# Shaping a nanobody against the LeuA allosteric domain

The surface this nanobody covers is part helix and part strand, with an acidic loop alongside, and it mixes charged side chains with hydrophobic ones. It belongs to a Bacillota protein containing the allosteric (dimerisation) domain of 2-isopropylmalate synthase, LeuA.

Target sequence: MNVESMESYLKKIRSVQGCKVVLDDQENIEEIHIVSDLKRNPKQILRDIEAILISEFDVTIDYKKVSIAQIKSDVIQNDGDPRLKLKSLEFNNNDSNVEVRVVLEKSGQAYESSMSGVNTSSNINRILGNTVLRAVENHCEIEDVFVFEDARKVSLSNVEIMVVSISSRYNGREEVYTGSAKIGSDPREALARATMDAINRHILQLTN

Starting nanobody: EVQLVESGGGLVQAGGSLRLSCVASGIEIYLHYLAWYRQPPGNERDWVATIVRDSTKYADSVKGRFTVSRDNAKNTLYLQMNSLEPEDTATYYCWDRILNIWGQGTLVTVSS

All structures here are computed, and each effect on binding is estimated from them rather than measured. Residues are numbered sequentially along each chain, not by an antibody scheme. Every swap is made in the binder, on the best design so far, called the baseline.

## 1. p.Leu31Phe/p.Lys57Ser

Q: Binder Leu31 in CDR1 rests on target Ser116, while Lys57 in CDR2 forms a salt bridge with target Glu143, near Arg134. What do phenylalanine and serine do here?

A: The modelled interaction gets weaker, and the baseline stays. No reliable binding pose emerges. Losing the salt bridge may matter, but the swaps cannot be judged separately.

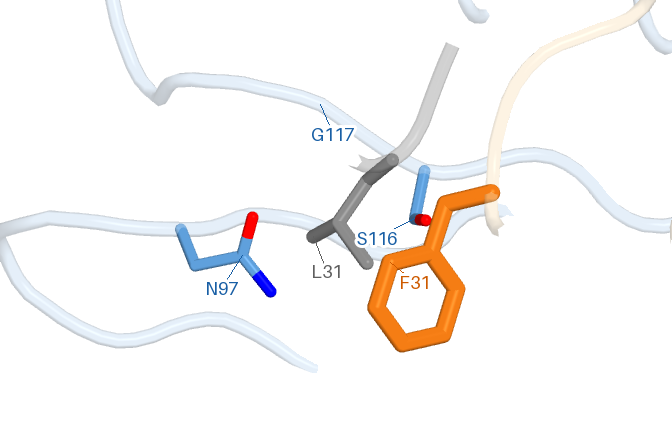
The p.Leu31Phe swap, old side chain gray and new orange, with target Asn97, Ser116 and Gly117 in blue. Each close-up shows one of several predicted models, with close polar atoms joined by dashes; the text goes by what most predictions agree on, which may be fewer bonds.

## 2. p.Tyr33Glu

Q: In CDR1, Tyr33 lies against target Met115, Arg134 and Asp144, hydrogen bonding to the last. How does glutamate compare?

A: It is predicted to be harmful and is dropped. Its placement is uncertain, but glutamate plausibly sacrifices the ring's packing and repels target Asp144.

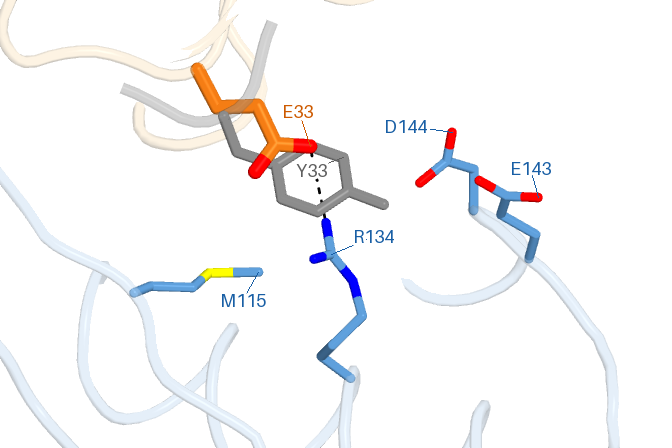
The p.Tyr33Glu swap with target Met115, Arg134, Glu143 and Asp144.

## 3. p.Tyr33Trp/p.Asn100Tyr

Q: Binder Tyr33 hydrogen bonds to target Asp144, and Asn100 in CDR3 touches target Val147 and hydrogen bonds to Glu149. What if both grow larger?

A: This candidate is a poorer predicted binder and is set aside. It has no dependable pose, though bulkier rings may be unable to reproduce the original hydrogen bonds.

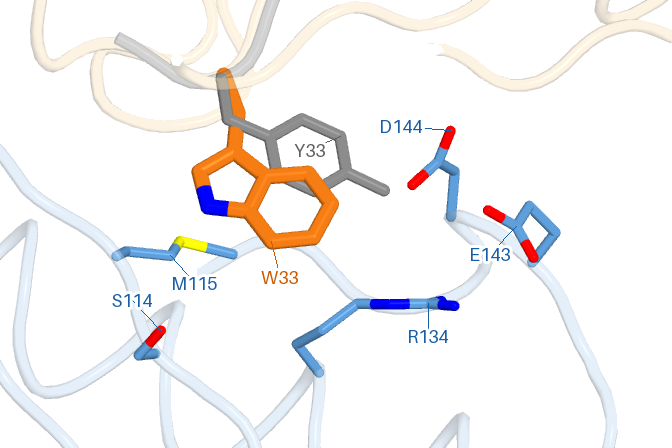
The p.Tyr33Trp swap, overlaid on the baseline pose, with target Met115, Arg134 and Asp144.

## 4. p.Tyr33His/p.Arg97Phe/p.Ile98Val

Q: In CDR3, Arg97 forms salt bridges with target Glu137 and Asp144 and hydrogen bonds to Asn130 and the Phe146 backbone. Binder Ile98 touches target Met115 and Ile127, and binder Tyr33 also meets that methionine. What follows from replacing all three?

A: The swaps are expected to reduce affinity, so none is kept. The complex cannot be modelled with confidence. Removing arginine's charge from an acidic site is one likely cause.

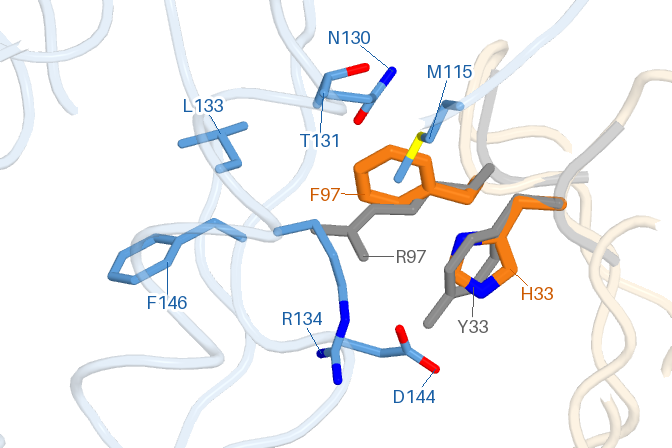
The p.Arg97Phe/p.Tyr33His swaps, overlaid on the baseline pose, with target Met115, Asn130, Arg134 and Asp144.

## 5. p.Tyr30Arg/p.Lys57Arg/p.Leu99Phe

Q: Tyr30 in CDR1 hydrogen bonds to target Asn97, binder Lys57 pairs with target Glu143, and Leu99 in CDR3 grazes target Asn123 and Arg126. How do two arginines and a phenylalanine fare?

A: The modelled interaction gets stronger, and all three enter the baseline. Binder Phe99 lies against target Arg126, and binder Arg57 keeps the salt bridge, while Arg30 only brushes target Asn97. Binder Leu31 gains contact with target Gly117, and binder Ile98 leaves target Met115. The ring's new packing may help, though no swap is tested alone.

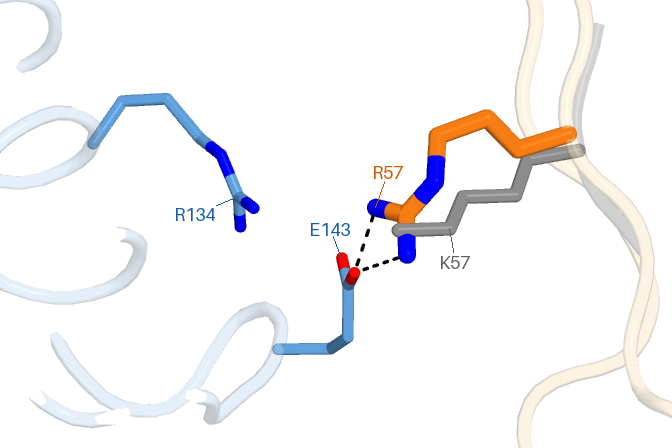
The p.Lys57Arg swap with target Arg134 and Glu143.

## 6. p.Arg30His/p.Phe99Trp

Q: Binder Arg30 hardly reaches target Asn97, whereas binder Phe99 sits on target Arg126. What do histidine and tryptophan change?

A: They make a better predicted binder, which becomes the baseline. Its Trp99 still covers target Arg126 and adds a hydrogen bond to Asn123, while its His30 has no lasting contact. That bond, which phenylalanine's ring cannot donate, may outweigh the loss of binder Tyr33's packing with target Arg134 and binder Ile98's backbone hydrogen bond to target Arg126.

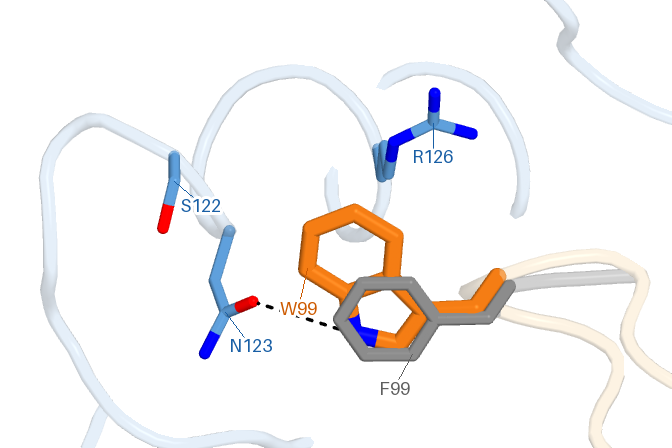
The p.Phe99Trp swap with target Ser122, Asn123 and Arg126.

## 7. p.Tyr33Glu/p.Thr50Lys

Q: Binder Tyr33 contacts target Met115 and Asp144, and Thr50 in CDR2 skims that same aspartate. What happens when both become charged?

A: Affinity is expected to fall, and the baseline holds. Binder Glu33 pairs with target Arg134, and binder Lys50 with target Glu143 and Asp144. However, each also sits near a like charge, and framework Tyr37 loses its hydrogen bond to target Asp144. These costs seem to exceed the gain from new salt bridges.

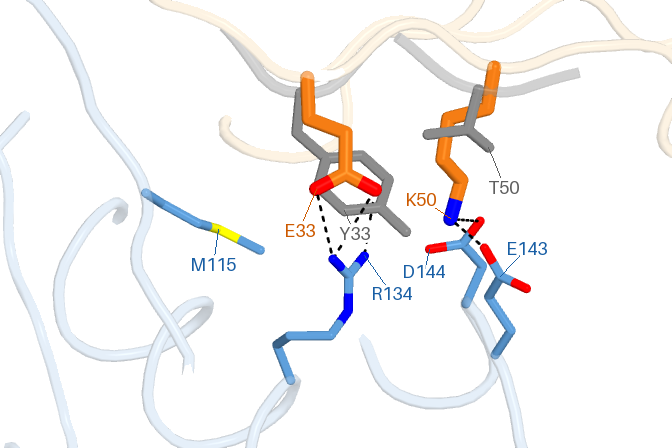
The p.Tyr33Glu/p.Thr50Lys swaps with target Met115, Arg134, Glu143 and Asp144.

## 8. p.Glu28Gln/p.Arg57Tyr

Q: Glu28 in CDR1 lightly touches target Val118, and binder Arg57 bridges to target Glu143. What is the effect of making both neutral?

A: The modelled interaction gets much weaker, and neither swap stays. Binder Gln28 settles against target Val118, but binder Tyr57 finds no steady partner. The missing salt bridge is the likelier cause.

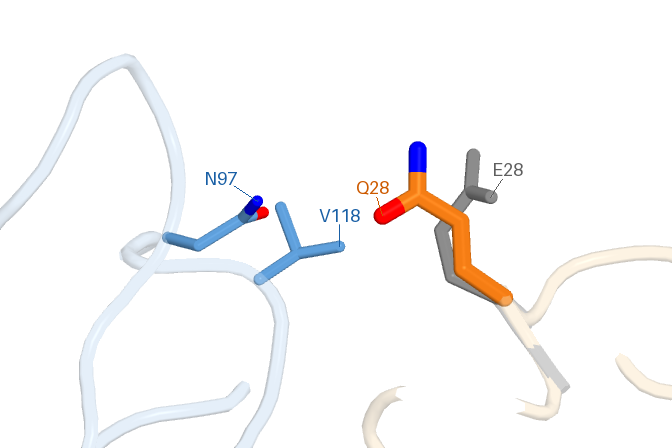
The p.Glu28Gln swap with target Asn97 and Val118.

## 9. p.Arg97Asn/p.Asn100Lys

Q: Binder Arg97 pairs with target Glu137 and Asp144, and binder Asn100 hydrogen bonds to target Glu149. What if the positive charge moves from position 97 to 100?

A: The move is predicted to be very harmful and is discarded. No trustworthy pose results, but a lysine at 100 probably cannot make up for the arginine's polar network.

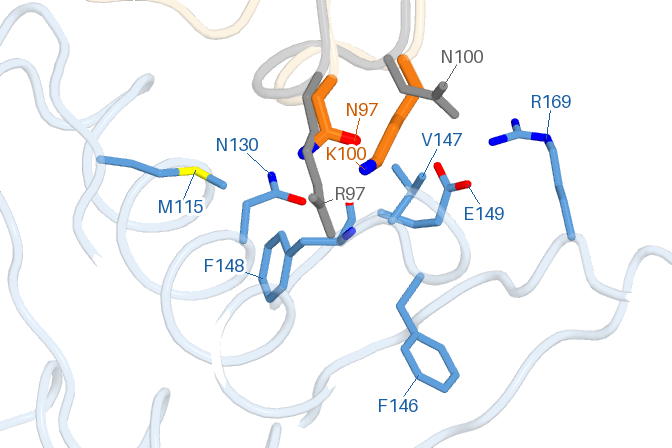
The p.Arg97Asn/p.Asn100Lys swaps, overlaid on the baseline pose, with target Asn130, Phe146, Val147 and Glu149.

## 10. p.Arg57Lys/p.Arg97Asp

Q: Binder Arg57 faces target Glu143, and binder Arg97 faces target Glu137 and Asp144. How does restoring lysine at 57 while reversing the charge at 97 play out?

A: The result is a far poorer predicted binder, leaving the baseline unchanged. The pose is unresolved. Since lysine makes the salt bridge in the starting design, suspicion falls on an aspartate placed among acids.

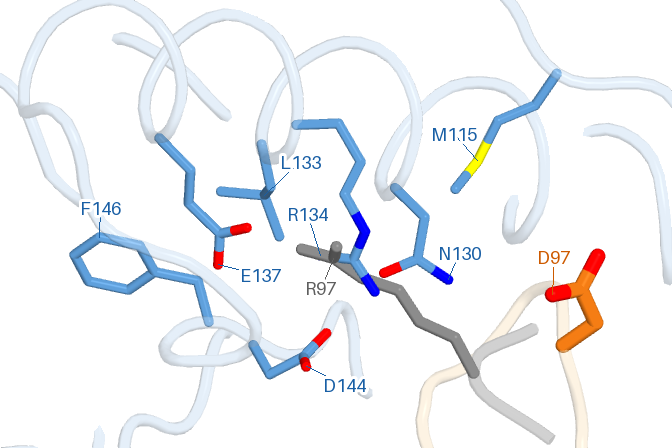
The p.Arg97Asp swap with target Arg134, Glu137, Asp144 and Phe146.

## 11. p.Val52Asn

Q: Val52 in CDR2 has no consistent contact with the target. What does asparagine do in its place?

A: It is expected to enhance affinity greatly and joins the baseline. Binder Asn52 hydrogen bonds to the backbone of target Ser114. Binder Arg53 now also packs against target Glu99 and Ser116, and binder Tyr33 regains target Arg134, although binder Leu31 loses target Gly117. The amide appears to anchor CDR2 to the strand and settle its neighbours.

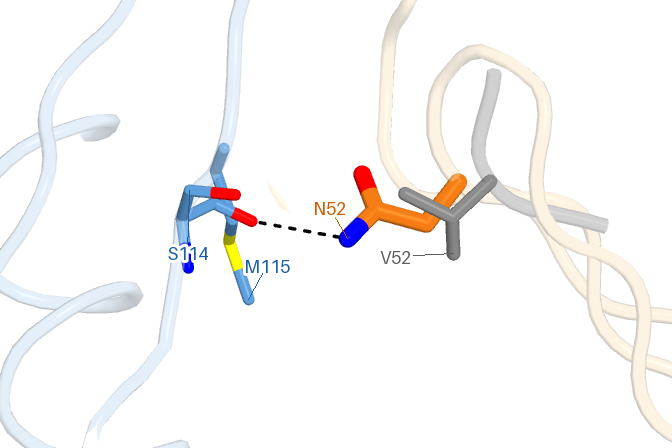
The p.Val52Asn swap with target Ser114 and Met115.

## 12. p.Arg53Tyr/p.Trp95Ile

Q: Arg53 in CDR2 forms a salt bridge with target Glu99, and Trp95 in CDR3 covers target Asp144 and Val147. How do tyrosine and isoleucine compare?

A: Together they are predicted to be very harmful and are not kept. With no credible pose, the cause could be the lost charge, the smaller side chain at 95, or both.

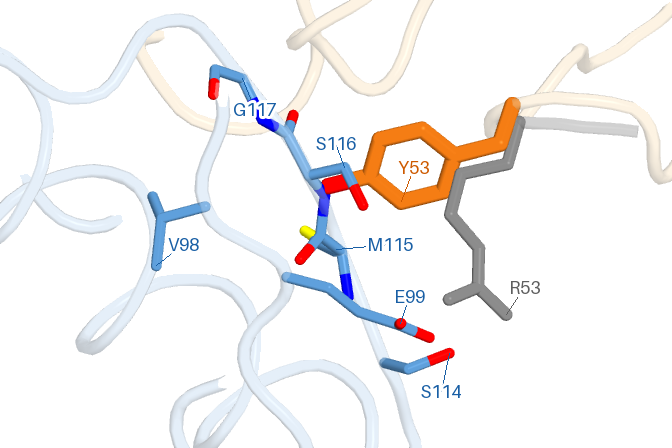
The p.Arg53Tyr swap, overlaid on the baseline pose, with target Glu99, Ser114 and Ser116.

## 13. p.His30Tyr/p.His32Gln/p.Asn52Val

Q: His30 and His32 in CDR1 skim the target around Gly117, and binder Asn52 bonds to the target Ser114 backbone. What comes of glutamine at 32 with the starting residues at 30 and 52?

A: The modelled interaction weakens sharply, so the baseline stands. Binder Tyr30 and Gln32 remain marginal, and Val52 loses the backbone bond. Binder Arg53 slips off target Ser116, and binder Arg97 loses contacts with target Asn130. Given candidate 11, the return to valine probably explains much of this.

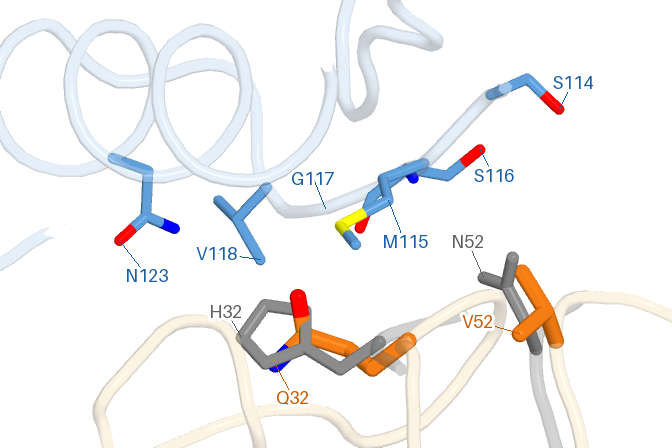
The p.His32Gln/p.Asn52Val swaps with target Ser114, Ser116, Gly117 and Val118.

## 14. p.His32Arg/p.Asn52Val/p.Trp99Phe

Q: Binder His32 grazes target Ser116 to Val118, while binder Asn52 and Trp99 hydrogen bond to target Ser114 and Asn123, respectively. What do arginine, valine and phenylalanine bring?

A: A large drop in affinity is expected, and none is carried forward. The new contacts are uncertain, but neither valine nor phenylalanine offers side-chain hydrogen bonds, which may account for it.

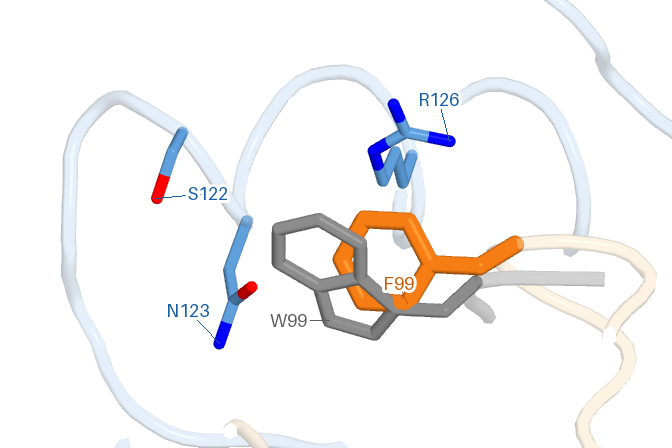
The p.Trp99Phe swap, overlaid on the baseline pose, with target Ser122, Asn123 and Arg126.

## 15. p.Glu28Thr/p.Arg53Phe/p.Asn100Gln

Q: Binder Glu28 now rests on target Val118, binder Arg53 pairs with target Glu99, and binder Asn100 bonds to target Glu149. How does the interface respond to these swaps?

A: This is a poorer predicted binder, and the baseline remains. Binder Phe53 spreads over target Glu99 and Ser114 to Ser116 without a salt bridge. Binder Gln100 keeps only target Val147, binder Thr28 loses contact, and binder Trp99 loses its bond to target Asn123. Broader packing apparently does not repay these losses.

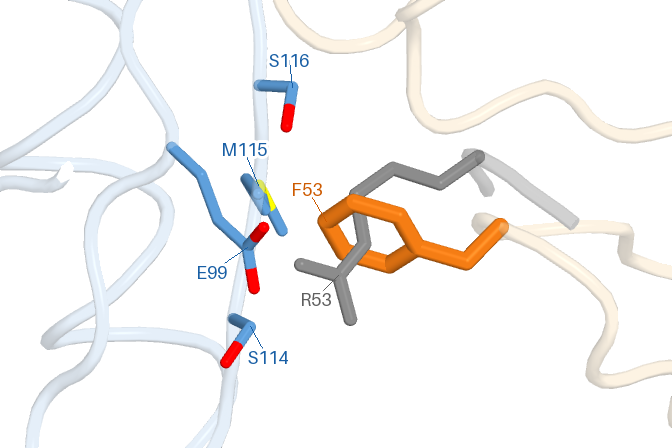
The p.Arg53Phe swap with target Glu99, Ser114, Met115 and Ser116.

## 16. p.His30Arg/p.Tyr33His/p.Asn100Asp

Q: Binder His30 brushes target Asn97 and Gly117, while binder Tyr33 and Asn100 hydrogen bond to target Asp144 and Glu149, respectively. Where do arginine, histidine and aspartate lead?

A: They are predicted to be very harmful and are dropped. The binder cannot be placed reliably. Its His33 may be too short to replace tyrosine, and its Asp100 may repel target Glu149.

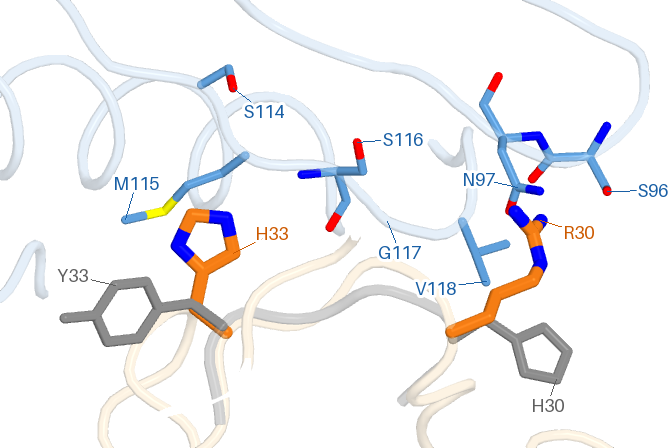
The p.Tyr33His/p.His30Arg swaps, overlaid on the baseline pose, with target Asn97, Met115 and Gly117.

## What this target wants

The best design comes from candidate 11. It carries p.Tyr30His/p.Val52Asn/p.Lys57Arg/p.Leu99Trp and is a far better predicted binder than the start, with a confidently modelled interface.

Final sequence: EVQLVESGGGLVQAGGSLRLSCVASGIEIHLHYLAWYRQPPGNERDWVATINRDSTRYADSVKGRFTVSRDNAKNTLYLQMNSLEPEDTATYYCWDRIWNIWGQGTLVTVSS

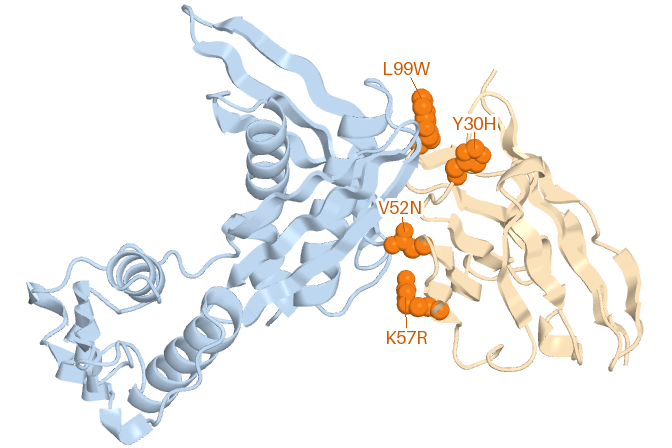
The whole final complex, target pale blue and binder pale orange, with side chains that differ from the start as orange spheres.

The predictions favor positive charges facing the target's acids: binder Arg97 at target Glu137 and Asp144, binder Arg53 at target Glu99, and binder Arg57 at target Glu143. They also favor retaining the binder's aromatic Tyr33, Tyr37 and Trp95 around target Asp144, although Tyr37 is never varied.

Hydrogen-bonding side chains complete the interface. Binder Asn52 against the target Ser114 backbone is the one gain isolated by a single swap. Binder Trp99 at target Asn123 and Arg126, and binder Asn100 at target Glu149, draw support only from combined swaps.

The predictions argue against placing acids beside target acids, trading salt bridges for aromatic packing, and adding charges where target Arg134 and Asp144 lie close together, since attracting one risks repelling the other.